Tuning a minibinder against a bacterial GIY-YIG domain-containing protein

The target, a bacterial GIY-YIG domain-containing protein or one domain of it, has this sequence: MVRQRSWSVYLVRCGDGALYTGITTDVSRRFAQHQQNGGKGAKYLRGKGPLQIVFKKEIGRRGLALRIERKIKRLSKGRKEELIEQDDMIKHMVTQAKEEPGSLACRA

The starting design is a 94-residue minibinder: SERRLDRIERRLRRIAREIVRAQDRGAPVISREATRDLIAVFRDLERLHRAGRVSERYRRLRRFAIELADNAPVPEELERPFNRALLRLYLLPQ

Modelled complex:
Amino acid sequence: MVRQRSWSVYLVRCGDGALYTGITTDVSRRFAQHQQNGGKGAKYLRGKGPLQIVFKKEIGRRGLALRIERKIKRLSKGRKEELIEQDDMIKHMVTQAKEEPGSLACRA
Amino acid sequence: SERRLDRIERRLRRIAREIVRAQDRGAPVISREATRDLIAVFRDLERLHRAGRVSERYRRLRRFAIELADNAPVPEELERPFNRALLRLYLLPQ
């Protein structure tokens, strides 16, 4: 039986103040990869330290997490800062994404 | 076409076995072959959907593919095309 895995969305703040958006099944492990300059982390984050996780949220299905990641990446930096500070903003985005056409994976 | 859905179903069942084997062995990722195969399945399902071939069997196989994607730890070098193909499938209107 295939084990269920849950996907999270997260934001990393770079040393220059910039924000990076990603998804993963293990935020701590993925963040450690980003902090290593050994090639497993995102190319964008190389040399951008010090890095800090400033947001994470468990989403669930990979497809939904990818949709949320896309929405976050399209936000202005100011709107991303609001996302970090306001607990309800991510909840609202998730609710909307579940209700949009094409988001359903019908499992009975 | 039923022949396409038959092929998709066979591929999904094989990929499911690969995921279970990887989990049982504690493997960090599934094979490159299985990953490319699942990407191809996402693309085939997208084509059927865009052609209006949205039968109940299509919907079941799409759901199965998306479930496998949740649990498919893919090699890093294939992650970007995998995520792109999955997102395109996921965003299709019902």
């Amino acid at each position: 039986m295939v084990r269920q895995r849950s996907w999270s969305v997260y934001l990393v703040r770079c040393g220059d103040g910039a924000l990076y958006t990603g998804i993963t099944t293990d935020v701590s492990r993925r963040f450690a990869q980003h902090q290593q300059n050994g090639g497993k982390g995102a190319k964008y984050l190389r040399g951008k330290g010090p890095l800090q996780i400033v947001f994470k949220k468990e989403i669930g299905r990979r497809g939904l997490a990818l949709r949320i990641e896309r929405k976050i990446k399209r936000l202005s930096k100011g709107r991303k800062e609001e996302l970090i500070e306001q607990d309800d903003m991510i909840k609202h985005m998730v609710t909307q994404a579940k209700e949009e056409p094409g988001s359903l994976a019908c499992r009975a | 076409s039923e022949r396409r859905l038959d092929r998709i179903e066979r591929r999904l069942r094989r990929i499911a076995r690969e995921i279970v084997r990887a989990q049982d062995r504690g493997a960090p990722v599934i094979s490159r072959e299985a990953t490319r195969d699942l990407i191809a399945v996402f693309r085939d399902l997208e084509r059927l959907h865009r052609a209006g071939r949205v039968s109940e069997r299509y919907r079941r196989l799409r759901r199965f593919a998306i479930e496998l994607a949740d649990n498919a730890p893919v090699p890093e070098e294939l992650e970007r095309p995998f995520n792109r193909a999955l997102l395109r499938l996921y965003l299709l209107p019902q």

The binder lies against the target's N-terminal segment, from Met1 to the strand residue Trp7, and against the target's Arg61 and the helix that follows it. All structures and binding effects here are computed rather than measured, so they may be mistaken. Each mutant is made from the baseline, the best design so far, and compared with it.

In binder helix 3, Asp70 forms a salt bridge with target Arg61 and hydrogen bonds to the backbone of target Arg62, while its own backbone bonds to target Trp7. Is Asp70Glu tolerated without loss of predicted affinity?

Prediction: Yes, affinity is about unchanged, and the baseline stays. Glu70 bonds to the backbones of target Arg62 and Gly63 but gives up the salt bridge and the Trp7 bond. The binder shifts, losing contact with target Met1 and reaching target Leu104, so gains may offset losses.

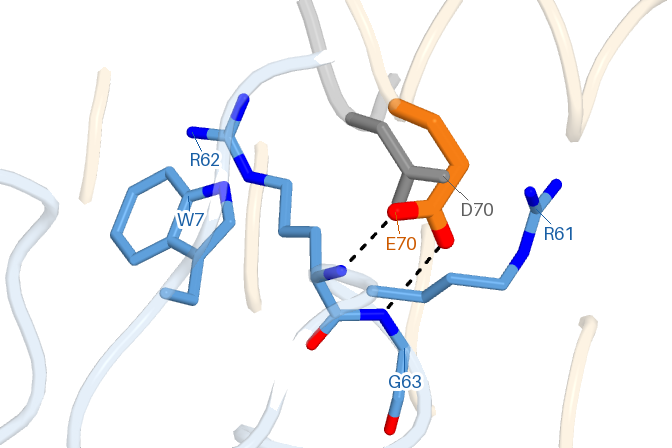
Asp70Glu, with the old side chain in gray, the new one in orange, and target Trp7, Arg61, Arg62 and Gly63 in blue. Each close-up shows one of several predicted models, with close polar atoms joined by dashes; the text counts only contacts that most of the models share.

Tyr90, in binder helix 4, rests against target Gly63 and Leu64. Is Tyr90Glu an upgrade over the baseline for modelled binding?

Prediction: No, it's a sideways move and is not kept. Glu90 retains only the Gly63 contact, and the binder's own Arg62 comes near the like-charged target Arg107. The aromatic ring appears dispensable.

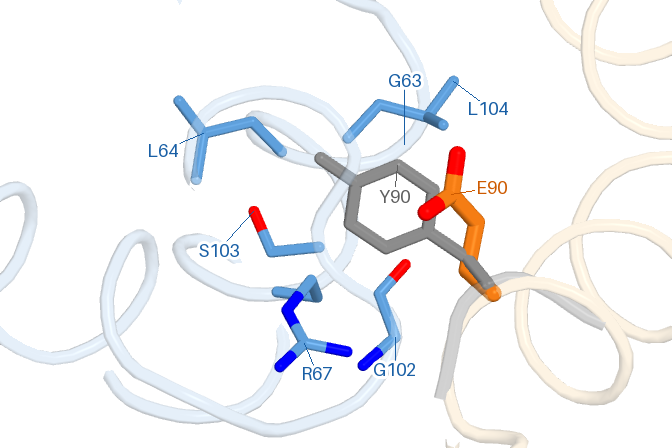
Tyr90Glu beside target Gly63, Leu64, Arg67 and Leu104.

Binder Asp70 uses its carboxylate to engage both target Arg61 and the backbone of target Arg62. Would you expect Asp70Ala to make this a weaker binder?

Prediction: Yes, a far weaker one. No reliable bound arrangement emerges, so new contacts cannot be read. Alanine lacks the carboxylate, which probably anchors this part of the interface.

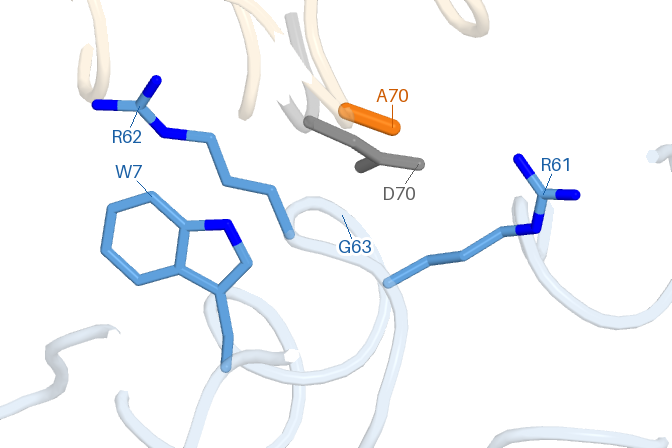
Asp70Ala with target Trp7, Arg61, Arg62 and Gly63.

Gln23, in binder helix 1, lies against target Arg3 and hydrogen bonds to its backbone. Rate Gln23Tyr: helps, hurts, or neutral?

Prediction: Neutral, so glutamine stays. Tyr23 only grazes target Val2. The binder repositions, trading helix 1 contacts for others at target Gly63, Arg67 and Leu104, which may compensate.

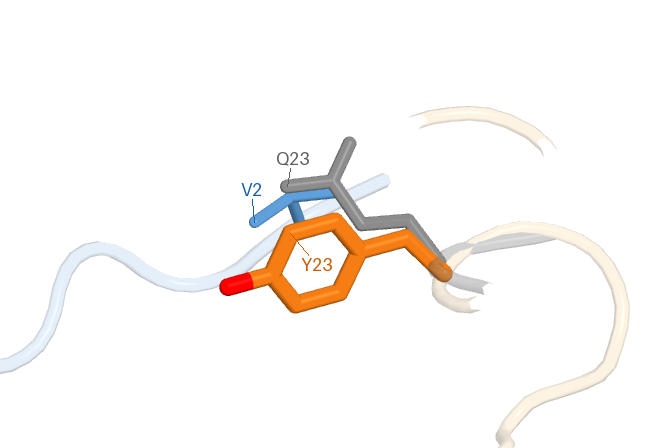
Gln23Tyr near target Val2, with the old binder superimposed on the new pose.

Pro73, in the binder loop after helix 3, just brushes target Arg5. Is Pro73Trp tolerated without loss of computed affinity?

Prediction: No, affinity is lost. Tryptophan does settle against Arg5, and other contacts form, although binder Val20 leaves target Met1. The contacts do not readily explain the loss; perhaps the loop benefits from proline's rigidity.

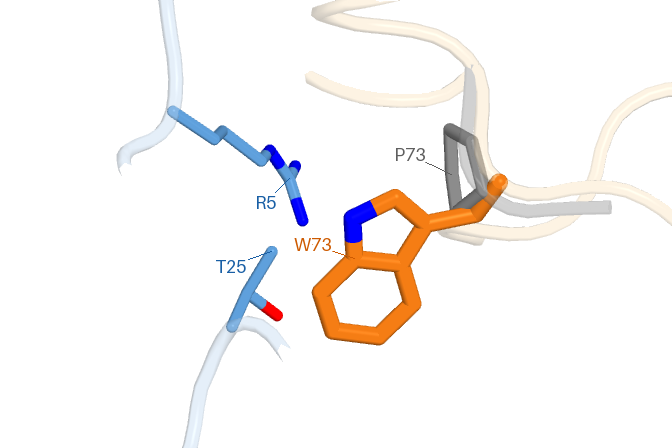
Pro73Trp with target Arg5 and Thr25.

Phe82, in binder helix 4, leans on target Arg62. Is Phe82Tyr an upgrade for predicted binding?

Prediction: No, it's a downgrade, and the binder cannot be placed with confidence. Tyrosine adds only a hydroxyl, so there may be little room at the tip of the ring.

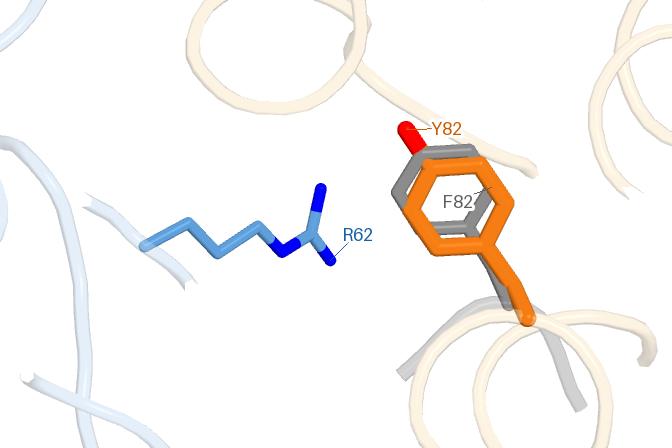
Phe82Tyr next to target Arg62.

One turn along the same binder helix, Leu86 sits against target Arg62 and Leu66. Might Leu86Arg weaken modelled binding?

Prediction: Yes, greatly, leaving no trustworthy picture of the complex. A likely reason is that it replaces a hydrophobic contact with a positive charge right beside a target arginine.

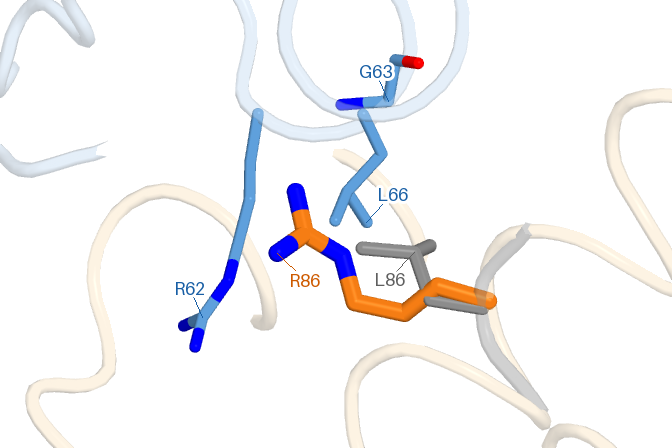
Leu86Arg overlaid on the earlier design's pose, with target Arg62, Gly63 and Leu66.

Its neighbour in the binder, Leu87, touches target Leu66 and Arg67. Does Leu87Val help, hurt, or make no difference?

Prediction: It hurts. Val87 still meets Leu66 but no longer reaches Arg67, and binder Leu86 loses its own contact with Leu66. Valine is shorter and less suited to helices, and either property could loosen the packing.

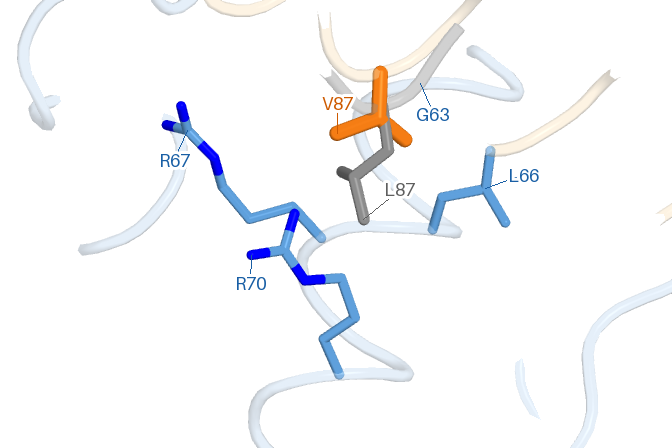
Leu87Val among target Gly63, Leu66, Arg67 and Arg70.

Leu91, near the end of binder helix 4, lies against target Arg67. Is Leu91Asp tolerated without loss of predicted affinity?

Prediction: Yes, and affinity even improves, making this mutant the baseline. Asp91 forms salt bridges with target Arg67 and Arg70, while binder Leu87 gains contact with Arg70 and binder Tyr90 with Arg67. A carboxylate plausibly suits this positive patch better than a hydrocarbon does.

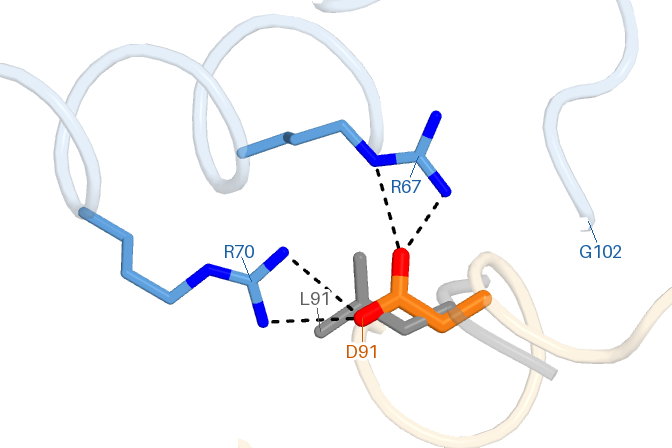
Leu91Asp with target Arg67, Arg70 and Gly102.

With Asp91 in place, binder Asp70 still engages target Trp7, Arg61 and Arg62. Is Asp70Glu an upgrade over this baseline for computed binding?

Prediction: No, it's a downgrade. Glu70 keeps the hydrogen bonds to Trp7 and Arg62 but loses the salt bridge to Arg61. The extra methylene probably misplaces the charge, this time with no gains elsewhere.

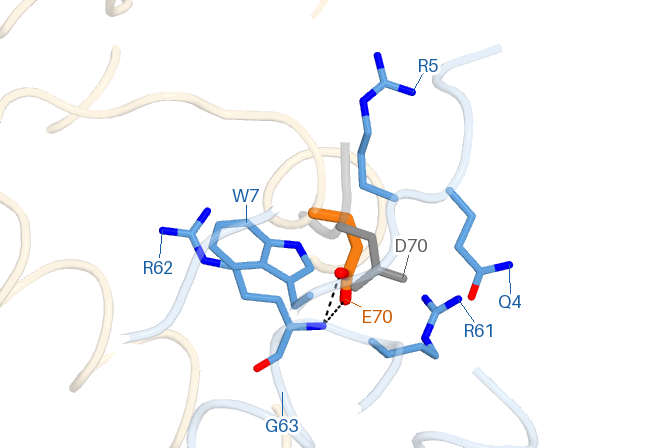
Asp70Glu with target Gln4, Arg5, Trp7, Arg61, Arg62 and Gly63.

Binder Tyr90 now contacts target Gly63, Leu64 and Arg67. Would you expect Tyr90Leu to make this a weaker binder?

Prediction: Not weaker; stronger, in fact, and the baseline becomes Tyr90Leu/Leu91Asp. Leu90 fits against target Gly63 and Cys106, and its backbone hydrogen bonds to Arg67. Elsewhere, the gains include a salt bridge from binder Glu79 to target Arg30, while binder Gln23 loses a bond to target Arg3. The smaller side chain may let the helix seat better.

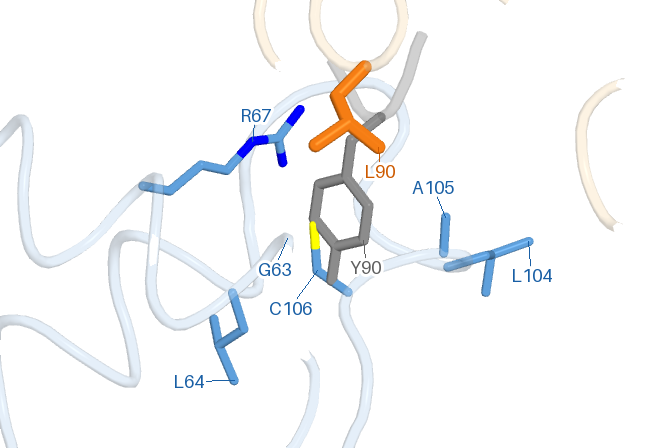
Tyr90Leu beside target Gly63, Leu64, Arg67 and Cys106.

In this baseline, binder Asp70 retains its salt bridge to target Arg61 and its bonds to target Trp7 and Arg62. Rate Asp70Glu here: helps, hurts, or neutral?

Prediction: Hurts. Glu70 adds a bond to the backbone of target Gly63 but again loses the salt bridge. Binder Glu67 pairs with Arg61 instead, apparently without making up for aspartate's fit.

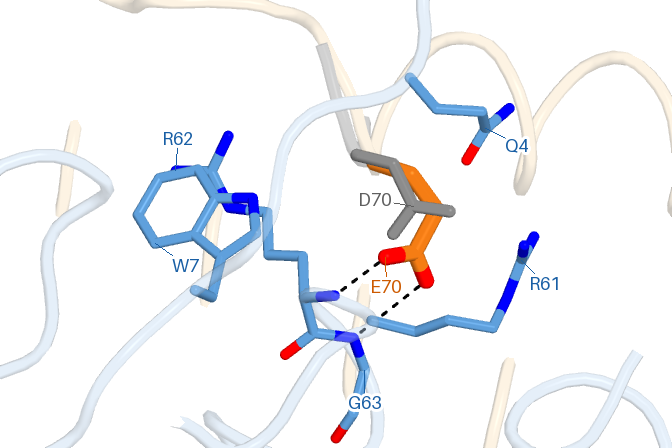
Asp70Glu near target Gln4, Trp7, Arg61, Arg62 and Gly63.

Ala69, in binder helix 3, hydrogen bonds through its backbone to target Arg62. Is Ala69Tyr tolerated without loss of modelled affinity?

Prediction: No, much affinity is lost. Tyr69 keeps the bond and presses against target Arg62 and Leu66, but binder Leu86 parts from Arg62, binder Pro73 leaves target Arg5, and the salt bridge from binder Glu79 to target Arg30 breaks. The bulky ring seems to gain its contacts at the expense of others.

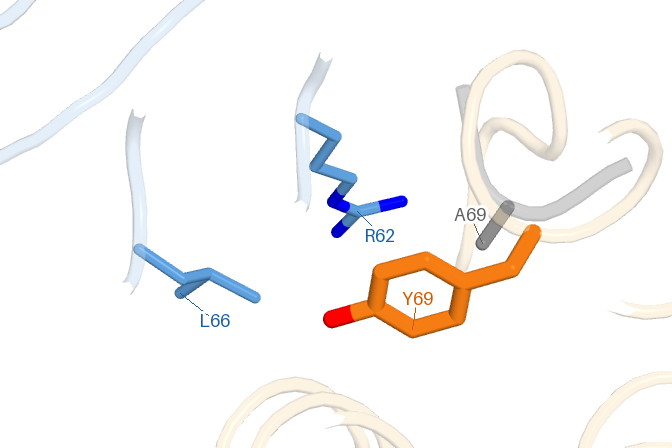
Ala69Tyr with target Arg62 and Leu66.

Binder Leu87 at this stage rests on target Leu66. Is Leu87His an upgrade for predicted binding?

Prediction: No, it's a steep downgrade. His87 leaves Leu66 and hydrogen bonds to target Arg70, which loses its salt bridge with binder Asp91. The new bond probably costs both a hydrophobic contact and a more valuable charge pair.

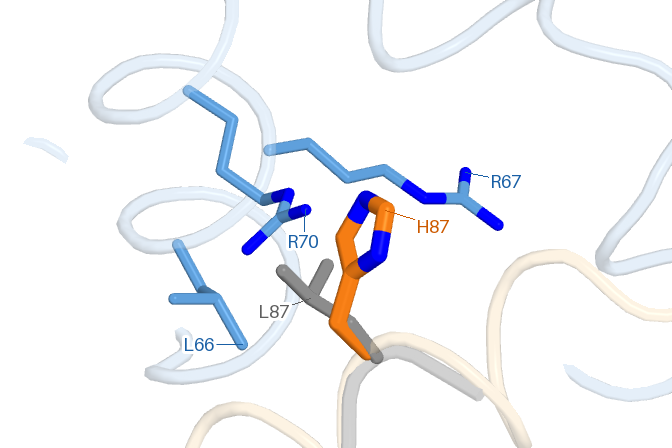
Leu87His beside target Leu66, Arg67 and Arg70.

Binder Phe82 still has its ring against target Arg62. Might Phe82His weaken computed binding?

Prediction: No, it strengthens it, and the baseline becomes Phe82His/Tyr90Leu/Leu91Asp. His82 preserves the contact with Arg62 and adds a hydrogen bond to it. Histidine carries its polar atoms within a compact ring, which may explain why it fares better than the longer tyrosine.

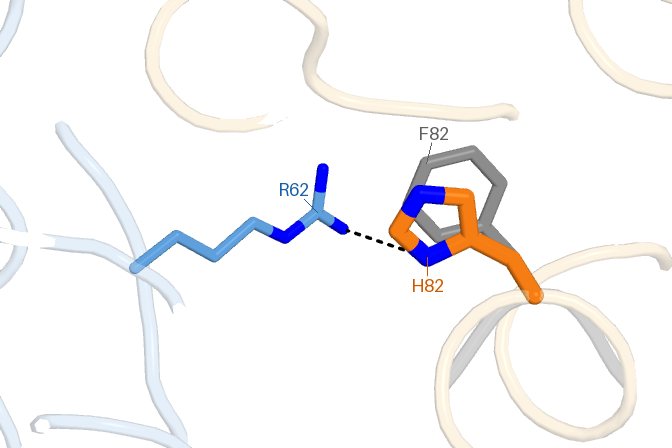
Phe82His next to target Arg62.

Ile66, in binder helix 3, touches target Leu104. Does Ile66Tyr help, hurt, or make no difference?

Prediction: It makes little difference, and isoleucine stays. Tyr66 meets target Ala105 instead, and binder His82 loses its hydrogen bond to target Arg62. The position seems permissive, and that bond may not be the whole of histidine's advantage.

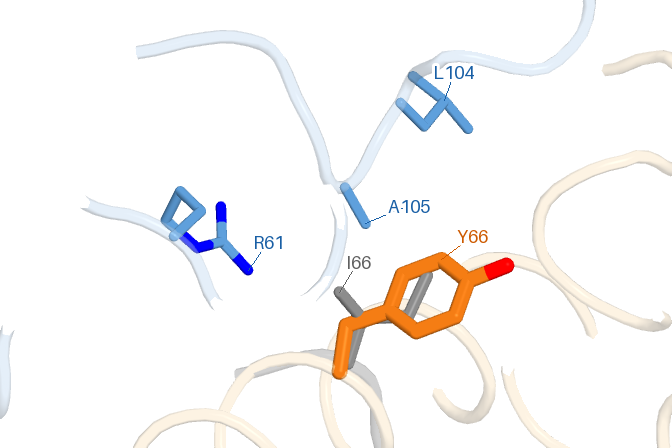
Ile66Tyr with target Arg61, Leu104 and Ala105.

Binder Asp91 bridges target Arg67 and Arg70, with the like-charged target Glu100 nearby. Is Asp91Glu tolerated without loss of predicted affinity?

Prediction: No, affinity falls sharply. Glu91 pairs only with Arg70. Since the charge is unchanged, the likely cause is length, with aspartate holding its carboxylate where both arginines can reach it.

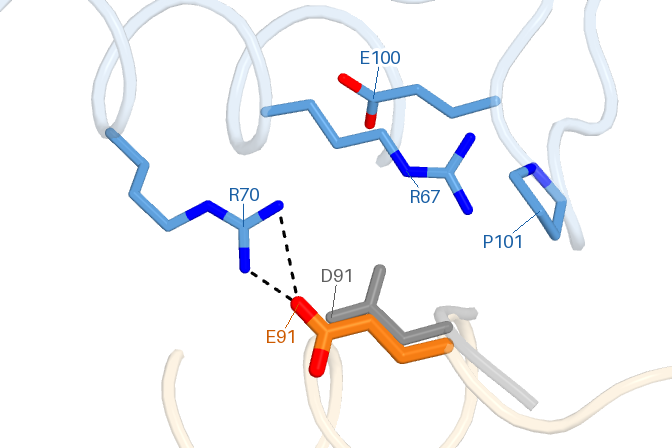
Asp91Glu with target Arg67, Arg70, Glu100 and Pro101.

The best design overall is Phe82His/Tyr90Leu/Leu91Asp, which has a confidently modelled interface and is predicted to bind far better than the start. Its sequence is: SERRLDRIERRLRRIAREIVRAQDRGAPVISREATRDLIAVFRDLERLHRAGRVSERYRRLRRFAIELADNAPVPEELERPHNRALLRLLDLPQ

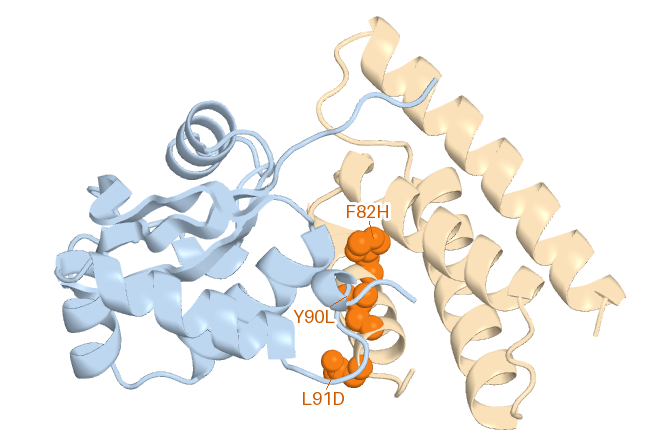
The whole final complex, with the target in pale blue, the binder in pale orange, and the Phe82His/Tyr90Leu/Leu91Asp side chains as orange spheres.

Against this arginine-rich site, the predictions favor short, well-placed acidic side chains. Binder Asp70 ties together target Arg61 and the adjacent backbone, and binder Asp91 pairs with target Arg67 and Arg70. Charge alone is not enough, since glutamate is at best neutral at position 70 and much worse at 91.

Between these anchors, the predictions favor leucines at binder positions 86, 87 and 90, covering target Gly63 and Leu66, and a compact polar ring, histidine, at binder position 82 against target Arg62. Binder Ala69 and Pro73 both fare better than the large aromatics tried in their place, whereas binder positions 23 and 66 accept tyrosine without benefit.

The predictions argue against removing the binder's carboxylate at 70, placing a positive charge at 86, lengthening the ring at 82, and putting a shorter or polar side chain at 87. Above all, they favor new contacts that leave the salt bridges to target Arg61, Arg67 and Arg70 intact.